The target is a DNA-binding helix-turn-helix protein from Kingella.

Target sequence: MTTPTPPTPKQPRATKNKTTLSAQQRSAFRNQILRELWQGKLTQGQALKRLRIEMLGLKQAQFAKLVGISLPSLSNVENDRVVSVELINKAFKPFGVALSLVPMRFDEMEAMF

Starting nanobody: QLQLQESGPGLVKPSETLSLTCTVSGGSIDLFGHLWGWIRQPPGKGLEWIGHIFQEYLTKYNPSLENRVTISVDTSKNQFSLKLSSVTAADTAVYYCARFEISDDGDLVIDYRGQGTLVTVSS

Folding the sequences together gives this model.
Amino acid sequence: MTTPTPPTPKQPRATKNKTTLSAQQRSAFRNQILRELWQGKLTQGQALKRLRIEMLGLKQAQFAKLVGISLPSLSNVENDRVVSVELINKAFKPFGVALSLVPMRFDEMEAMF
Amino acid sequence: QLQLQESGPGLVKPSETLSLTCTVSGGSIDLFGHLWGWIRQPPGKGLEWIGHIFQEYLTKYNPSLENRVTISVDTSKNQFSLKLSSVTAADTAVYYCARFEISDDGDLVIDYRGQGTLVTVSS
């Protein structure tokens, strides 16, 4: 059984001010990326990569640790290779979205609103 | 300036639930990109990571504690909390709430920490 490494204090000299997104800025940017995905302007993997880089500023290794998947698995998602729904949902979870089944008929989809 | 302050009972009876709240001031826990959580230090021992939450969506817990621990966030109060159930004397420790970052190497590092609160588990 692997014992988790205790967190260490952040080194004082390394801190630079990073711009972080407010809740409204985060939602607006995420929604922009999702719209481009729905419009076919981005693949699912391209959308994840943009969210990782542009919202979080994390390298793949950092992001993989954050979401609890392996680095190869993250690479597979971002390159649109065949992966499980579970893996996709883990990767998108920091952004508050997940895969779901939705009605294909417009009138049935519309009735859900 | 971001500040974190622990609050909650300092004495908990065995088998009961330890419940602590961290109040964040000088910043918002709703800002994206930060990890919030808890560490503890039992008397005479080193720091032990309890767990953290990324925003409201993603939790991770120390495997040794995960069946007894819950961390939650209340963004409207700018607070996050710890519940540790079925406590024993081994859970006596100074408890700290913290904000973490992930280093370039992928390690968890403490960005900000509260002053700590002693919780004693005793009959």

Every structure and every effect on binding described here is computed, not measured.

## Mutant 1

Problem: What does Asp104→Leu/Gly106→Asp, in the binder's CDR3 loop, do to affinity?

Solution: It reduces predicted affinity, so the starting design stays. Originally, Asp104 grazes target Gln62 and Gly106 makes a backbone hydrogen bond to target Lys65. The mutant cannot be placed reliably, and neither mutation can be blamed alone.

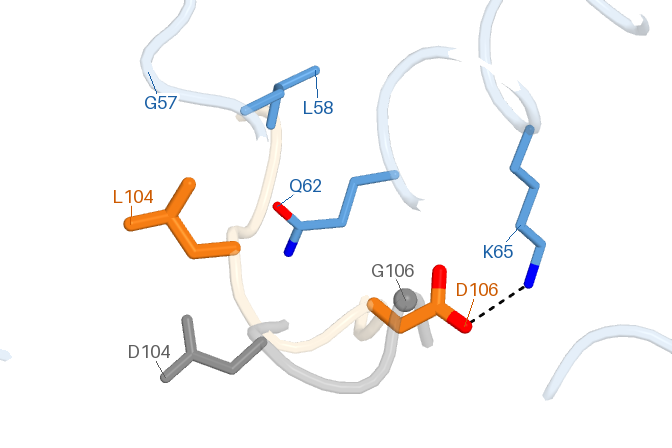
Asp104→Leu/Gly106→Asp near target Gln62 and Lys65, with old side chains gray, new ones orange and target residues blue. Only one of the repeated predictions is pictured each time, with dashes for its possible hydrogen bonds; some don't hold up in repeat predictions, and the text doesn't count them.

## Mutant 2

Problem: Does Ser103→Asp, in CDR3, strengthen or weaken the complex?

Solution: Neither, by prediction, so serine stays. Aspartate keeps the backbone hydrogen bond to target Gln62 and adds a salt bridge to target Lys10. Binder Ile102 loses its own bond to that glutamine, perhaps cancelling the gain.

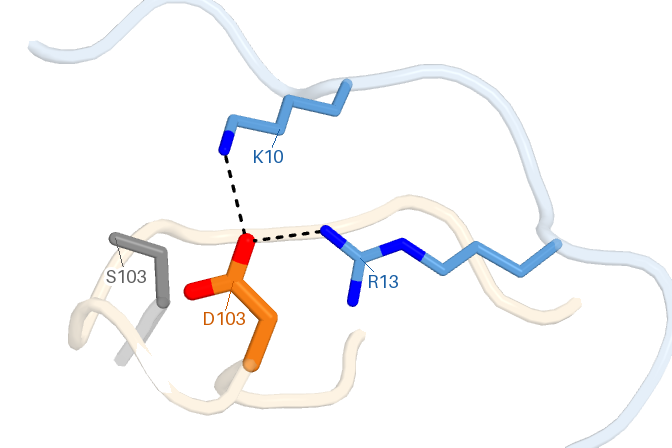
Ser103→Asp near target Lys10 and Arg13.

## Mutant 3

Problem: Should we worry that Glu101→Asp/Ile102→His, in CDR3, might wreck binding?

Solution: No, predicted binding is about the same, and the pair is set aside. Asp101 keeps a salt bridge to target Lys10 and adds target Lys18, while His102 reproduces isoleucine's contacts with target Gln62 and Leu66. Again, an extra charge pair brings no evident benefit.

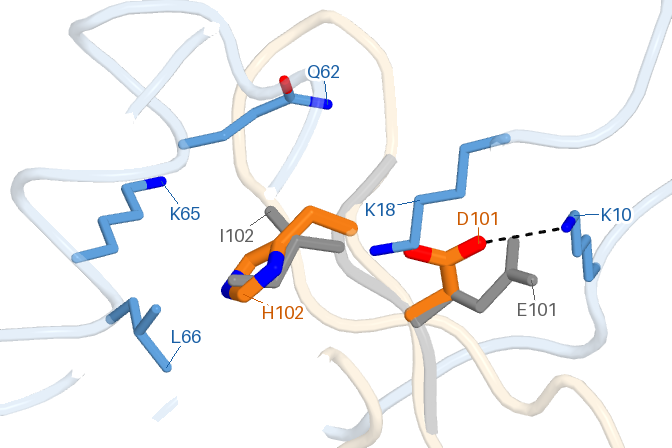
Glu101→Asp/Ile102→His near target Lys10, Lys18, Gln62 and Leu66.

## Mutant 4

Problem: How does Gln55→Asn, in CDR2, affect affinity?

Solution: It raises predicted affinity greatly, giving the best design so far. Glutamine only brushes target Arg26, whereas the shorter asparagine hydrogen-bonds to the backbone of target Pro94. Binder Leu58, Ile102 and Asp104 also gain packing, although binder Asp107 loses its salt bridge to target Lys65. The shorter amide may let the loop sit more snugly.

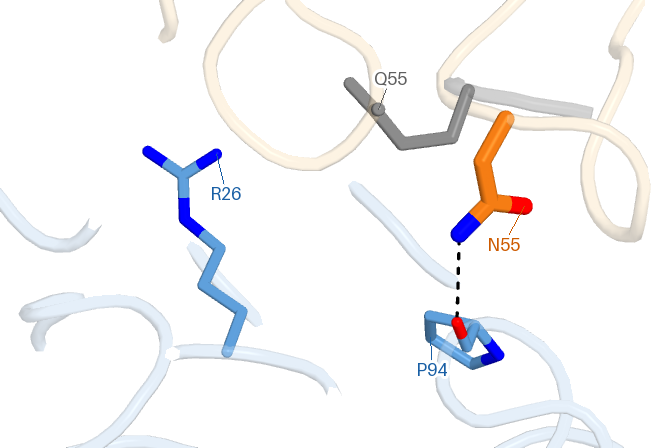
Gln55→Asn near target Arg26 and Pro94.

## Mutant 5

Problem: With Asn55 in place, does Leu31→Ser in CDR1 tighten or loosen the complex?

Solution: It loosens the modelled complex sharply and is dropped. Leu31 makes a backbone hydrogen bond to target Arg26, which serine hardly reaches, and the packing gained with Asn55 disappears. Leucine's bulk may help hold the backbone in position.

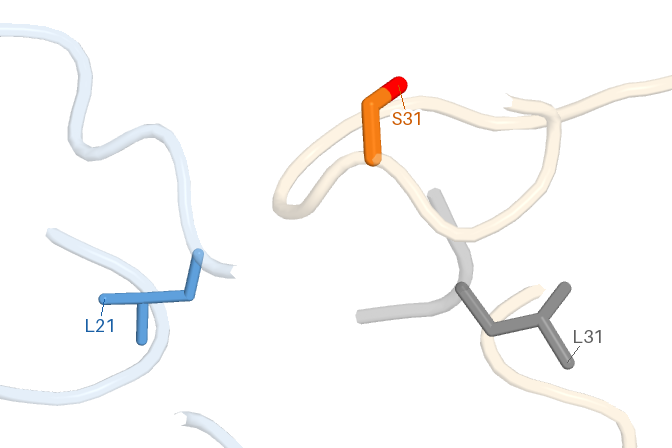
Leu31→Ser near target Leu21, with the old binder overlaid on the new pose.

## Mutant 6

Problem: Is His34→Ser/Asp111→Trp, in CDR1 and CDR3, cause for concern?

Solution: Yes, binding is predicted to worsen greatly, so both are discarded. Neither residue at position 34 touches the target steadily. Tryptophan gives up Asp111's salt bridge to target Lys10 without finding another partner, and the binder shifts. The lost charge may matter, but so may an indirect effect of Ser34.

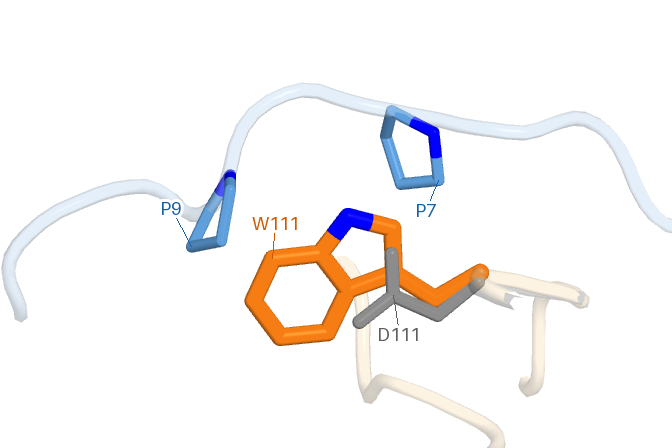
Asp111→Trp near target Pro7 and Pro9, with the old binder overlaid on the new pose.

## Mutant 7

Problem: What happens to affinity with Gly106→Ala, in CDR3?

Solution: Predicted affinity rises, and alanine joins the best design so far. Glycine only skims target Ala61 and Lys65, while the added methyl group rests against Ala61. This small nonpolar contact on a target helix apparently outweighs the loss of binder Asp104's packing and salt bridge with target Lys59.

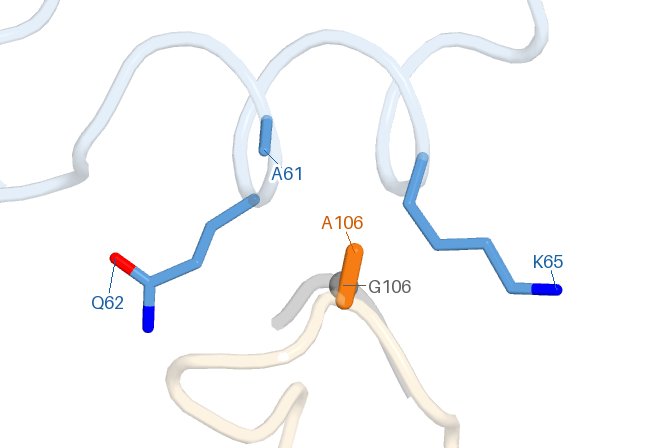
Gly106→Ala near target Ala61, Gln62 and Lys65.

## Mutant 8

Problem: Is the complex stronger or weaker with Ile110→Glu, in CDR3?

Solution: It is predicted to be weaker, so isoleucine stays. Ile110 lies against target Pro7 and Thr8 and pairs its backbone with target Thr8 and Lys10. Glutamate merely grazes target Pro9 and Lys10, suggesting that isoleucine's branched, nonpolar shape helps align the two backbones.

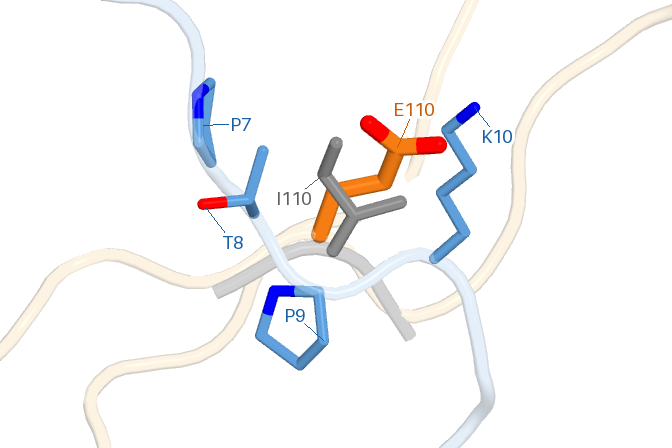
Ile110→Glu beside target Pro7 through Lys10.

## Mutant 9

Problem: Could Val109→Asp, in CDR3, spoil binding?

Solution: No, it seems to leave predicted binding alone, and it is not adopted. Both side chains lean on target Lys10, and aspartate forms no salt bridge there. Opposite charges can be neighbours without pairing.

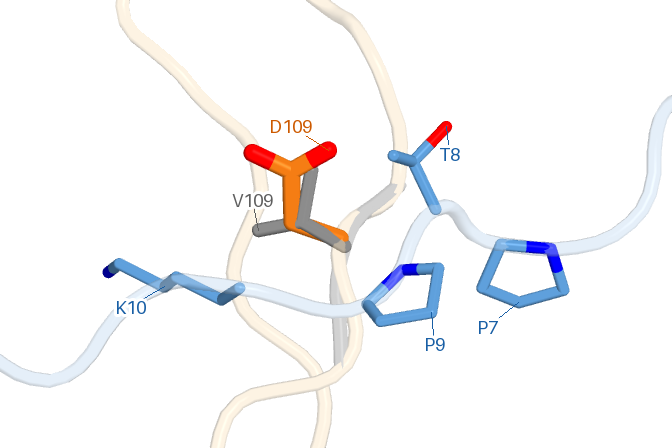
Val109→Asp beside target Pro7 through Lys10.

## Mutant 10

Problem: What does Phe54→Val, in CDR2, do to affinity?

Solution: Computed affinity hardly moves, and phenylalanine stays. Its ring touches target Leu56, Leu66 and Pro94, of which the smaller valine reaches only Leu66. New contacts elsewhere, including a hydrogen bond from binder Tyr57 to target Arg30, may compensate.

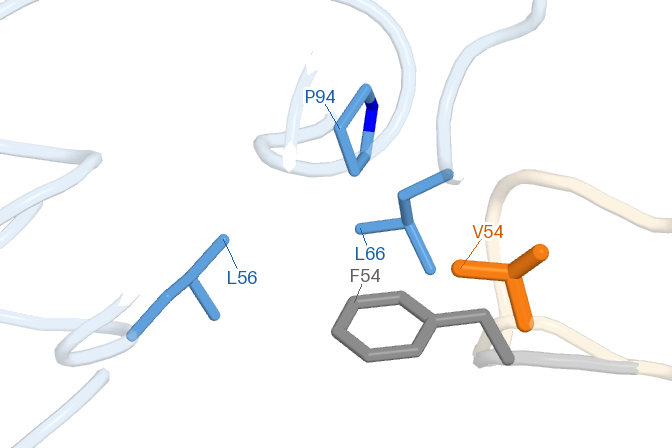
Phe54→Val near target Leu56, Leu66 and Pro94.

## Mutant 11

Problem: Does Phe32→Asp/Tyr57→Asp, in CDR1 and CDR2, strengthen or weaken the complex?

Solution: It weakens the predicted complex severely and is rejected. Phe32 covers target Arg26, Met55 and Leu56, and Tyr57 covers target Phe95 and Gly96. With both rings gone, no dependable binding arrangement emerges. Small charged groups probably suit these largely nonpolar patches poorly.

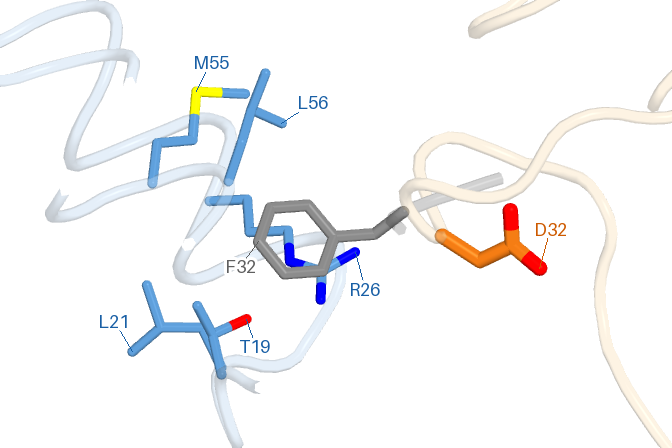
Phe32→Asp near target Arg26, Met55 and Leu56.

## Mutant 12

Problem: Should we fear for binding with Ser103→Trp/Ile110→Met, in CDR3?

Solution: Yes, binding is expected to worsen, so neither is kept. Trp103 retains the backbone bond to target Gln62 and adds packing against target Arg13 and Lys16. Met110, however, loses isoleucine's hold on target Pro7, Thr8 and Lys10, and the binder shifts. This echoes Ile110→Glu, though tryptophan may contribute.

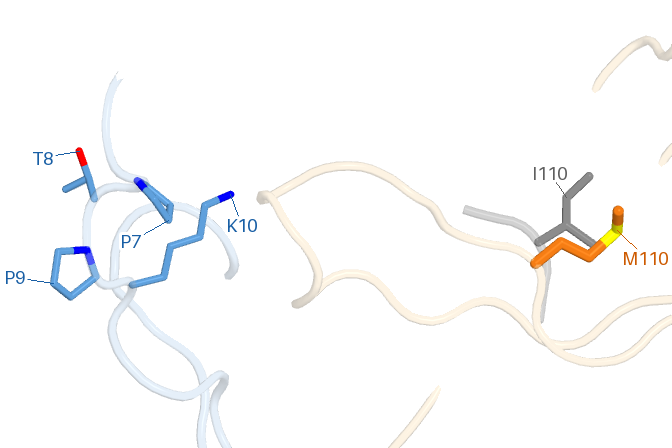
Ile110→Met beside target Pro7 through Lys10.

## Mutant 13

Problem: How does affinity respond to Leu58→Asp/Glu101→Asp, in CDR2 and CDR3?

Solution: Predicted affinity falls steeply, and the pair is dropped. Binder position 58 trades target Leu66 for Lys93, while position 101 switches its salt bridging from target Arg13 to Lys10 and Lys18. Asp101 is tolerated in Mutant 3, so replacing leucine with a charge is the likelier cause.

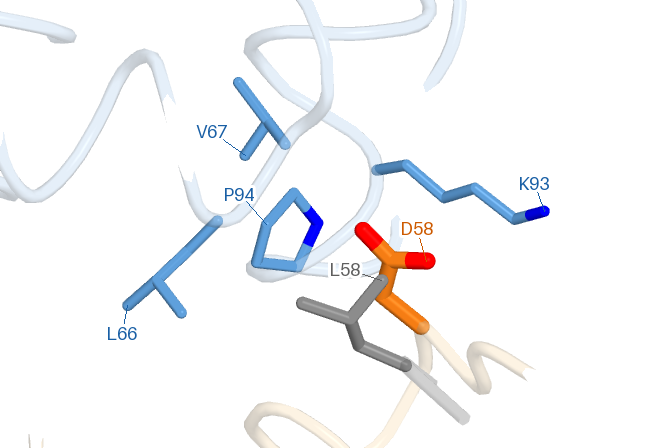
Leu58→Asp near target Leu66, Val67, Lys93 and Pro94.

## Mutant 14

Problem: Does Gly33→Val/Glu101→Phe, in CDR1 and CDR3, tighten or loosen the complex?

Solution: It tightens the modelled complex, and both mutations enter the best design so far. Val33 brushes target Asn17 and Arg26, where glycine has no steady contact. Phe101 gives up the salt bridge to target Arg13 and only skims target Thr15 and Lys16. Binder Leu58 gains packing against target Lys93, but the contacts do not clearly explain the improvement.

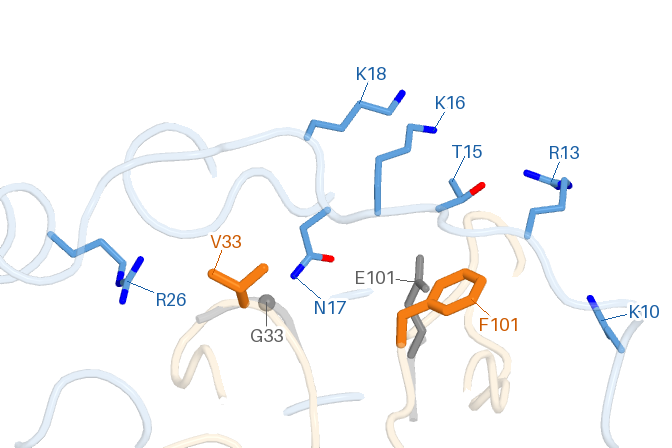
Gly33→Val/Glu101→Phe near target Arg13, Thr15, Lys16, Asn17 and Arg26.

## Mutant 15

Problem: Is Ile102→Asn, in CDR3, anything to worry about?

Solution: Yes, predicted binding is far worse, so isoleucine stays. It nestles against target Gln62, Lys65 and Leu66, with a backbone hydrogen bond to the glutamine. The mutant has no reliable placement, suggesting that a small polar amide cannot cover this helix face.

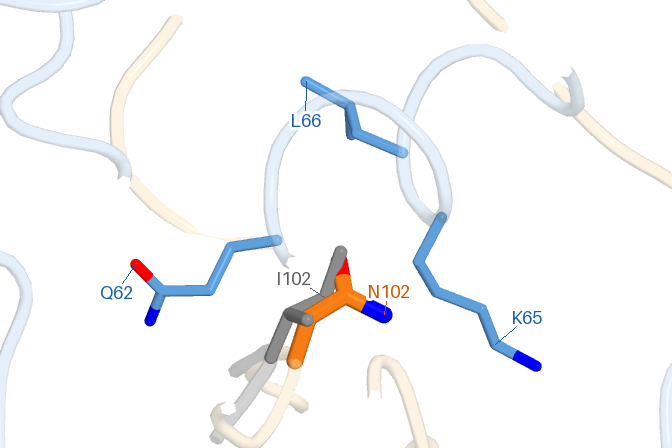
Ile102→Asn, overlaid on the earlier design's pose, near target Gln62, Lys65 and Leu66.

## Mutant 16

Problem: What does Leu58→Ile/Ile102→Val, in CDR2 and CDR3, do to affinity?

Solution: It greatly reduces predicted affinity and is discarded. Val102 keeps isoleucine's partners, while Ile58 loses target Leu66 and Lys93, keeps Pro94 and gains Val67. Binder Tyr57 also leaves target Phe95. Altered branching at position 58 may be responsible, although the smaller Val102 cannot be ruled out.

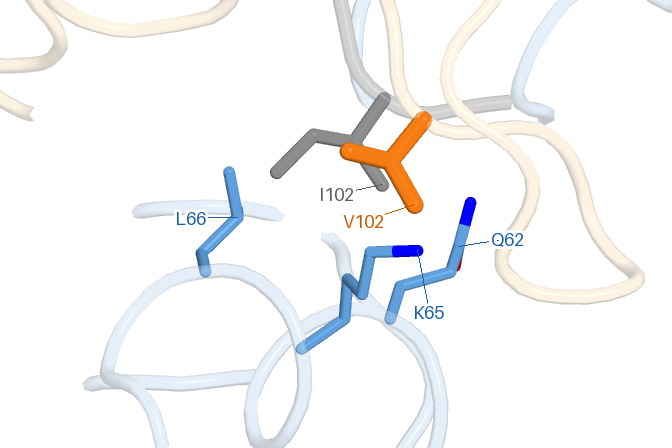
Ile102→Val near target Gln62, Lys65 and Leu66.

## Mutant 17

Problem: Is the complex stronger or weaker with Leu31→Ile/Tyr57→Phe, in CDR1 and CDR2?

Solution: Weaker, by prediction, so neither is adopted. Ile31 loses the backbone hydrogen bond to target Arg26. Phe57 still covers target Phe95 and Gly96, but leaves Pro94 and lacks the hydroxyl for bonding to target Arg30. Either mutation could explain the decline.

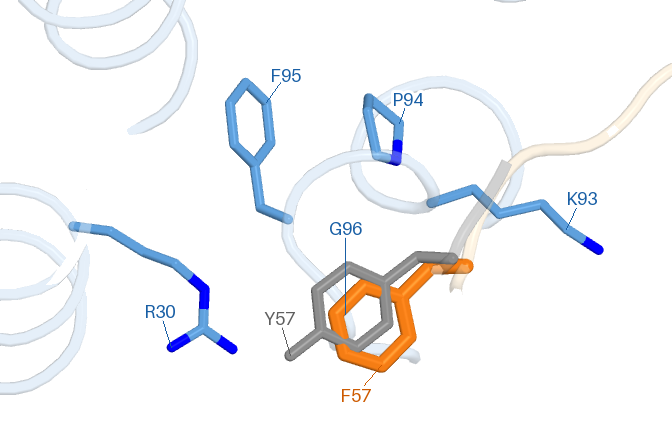
Tyr57→Phe near target Arg30, Pro94, Phe95 and Gly96.

## Mutant 18

Problem: Might Ser103→Asp damage binding when made in CDR3 of the best design so far?

Solution: No, predicted binding is again about the same, and serine stays. The backbone bond to target Gln62 persists, and a salt bridge to target Lys10 appears. No contact is lost this time, so the bridge itself seems worth little.

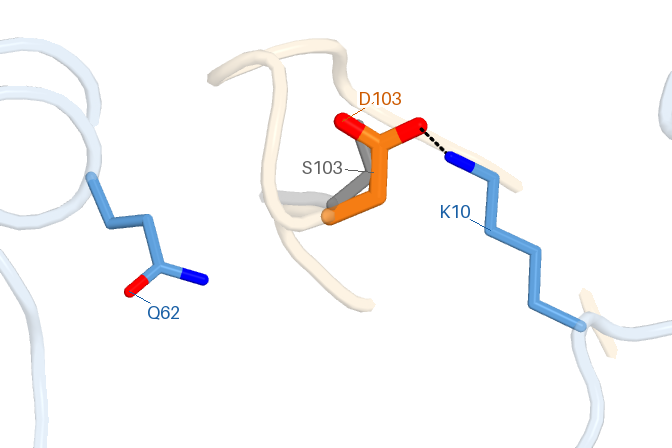
Ser103→Asp near target Lys10 and Gln62, with the old binder overlaid on the new pose.

## What the predictions favor

The best design overall is Mutant 14, which carries Gly33→Val/Gln55→Asn/Glu101→Phe/Gly106→Ala. It is predicted to bind far better than the starting nanobody, with a confidently modelled interface.

Final sequence: QLQLQESGPGLVKPSETLSLTCTVSGGSIDLFVHLWGWIRQPPGKGLEWIGHIFNEYLTKYNPSLENRVTISVDTSKNQFSLKLSSVTAADTAVYYCARFFISDDADLVIDYRGQGTLVTVSS

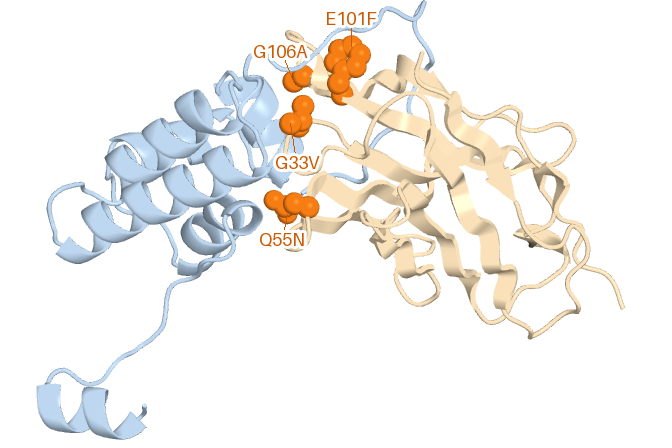
The final complex, with the target pale blue, the binder pale orange and the mutated side chains as orange spheres.

The predictions favor closely fitted nonpolar packing, supported by hydrogen bonds. Around target Leu66 and Lys93 through Gly96, the binder does best with the short amide of Asn55, leucine at 58 and tyrosine at 57, while position 54 tolerates valine. Near target Arg26, binder Leu31 and an aromatic ring at 32 are preferred. The target helix bearing Ala61 and Gln62 suits alanine at binder position 106 and a substantial side chain such as isoleucine at 102, and target Pro7 suits binder Ile110. Binder Val33 and Phe101 are supported only as a pair, and the preferences at 32, 57 and 58 also rest on double mutants.

The predictions discourage putting charged or small polar groups at the binder's main packing positions, and even conservative swaps there can be costly. Extra salt bridges to the target's N-terminal lysines bring no clear predicted gain, so preserving the fit comes first.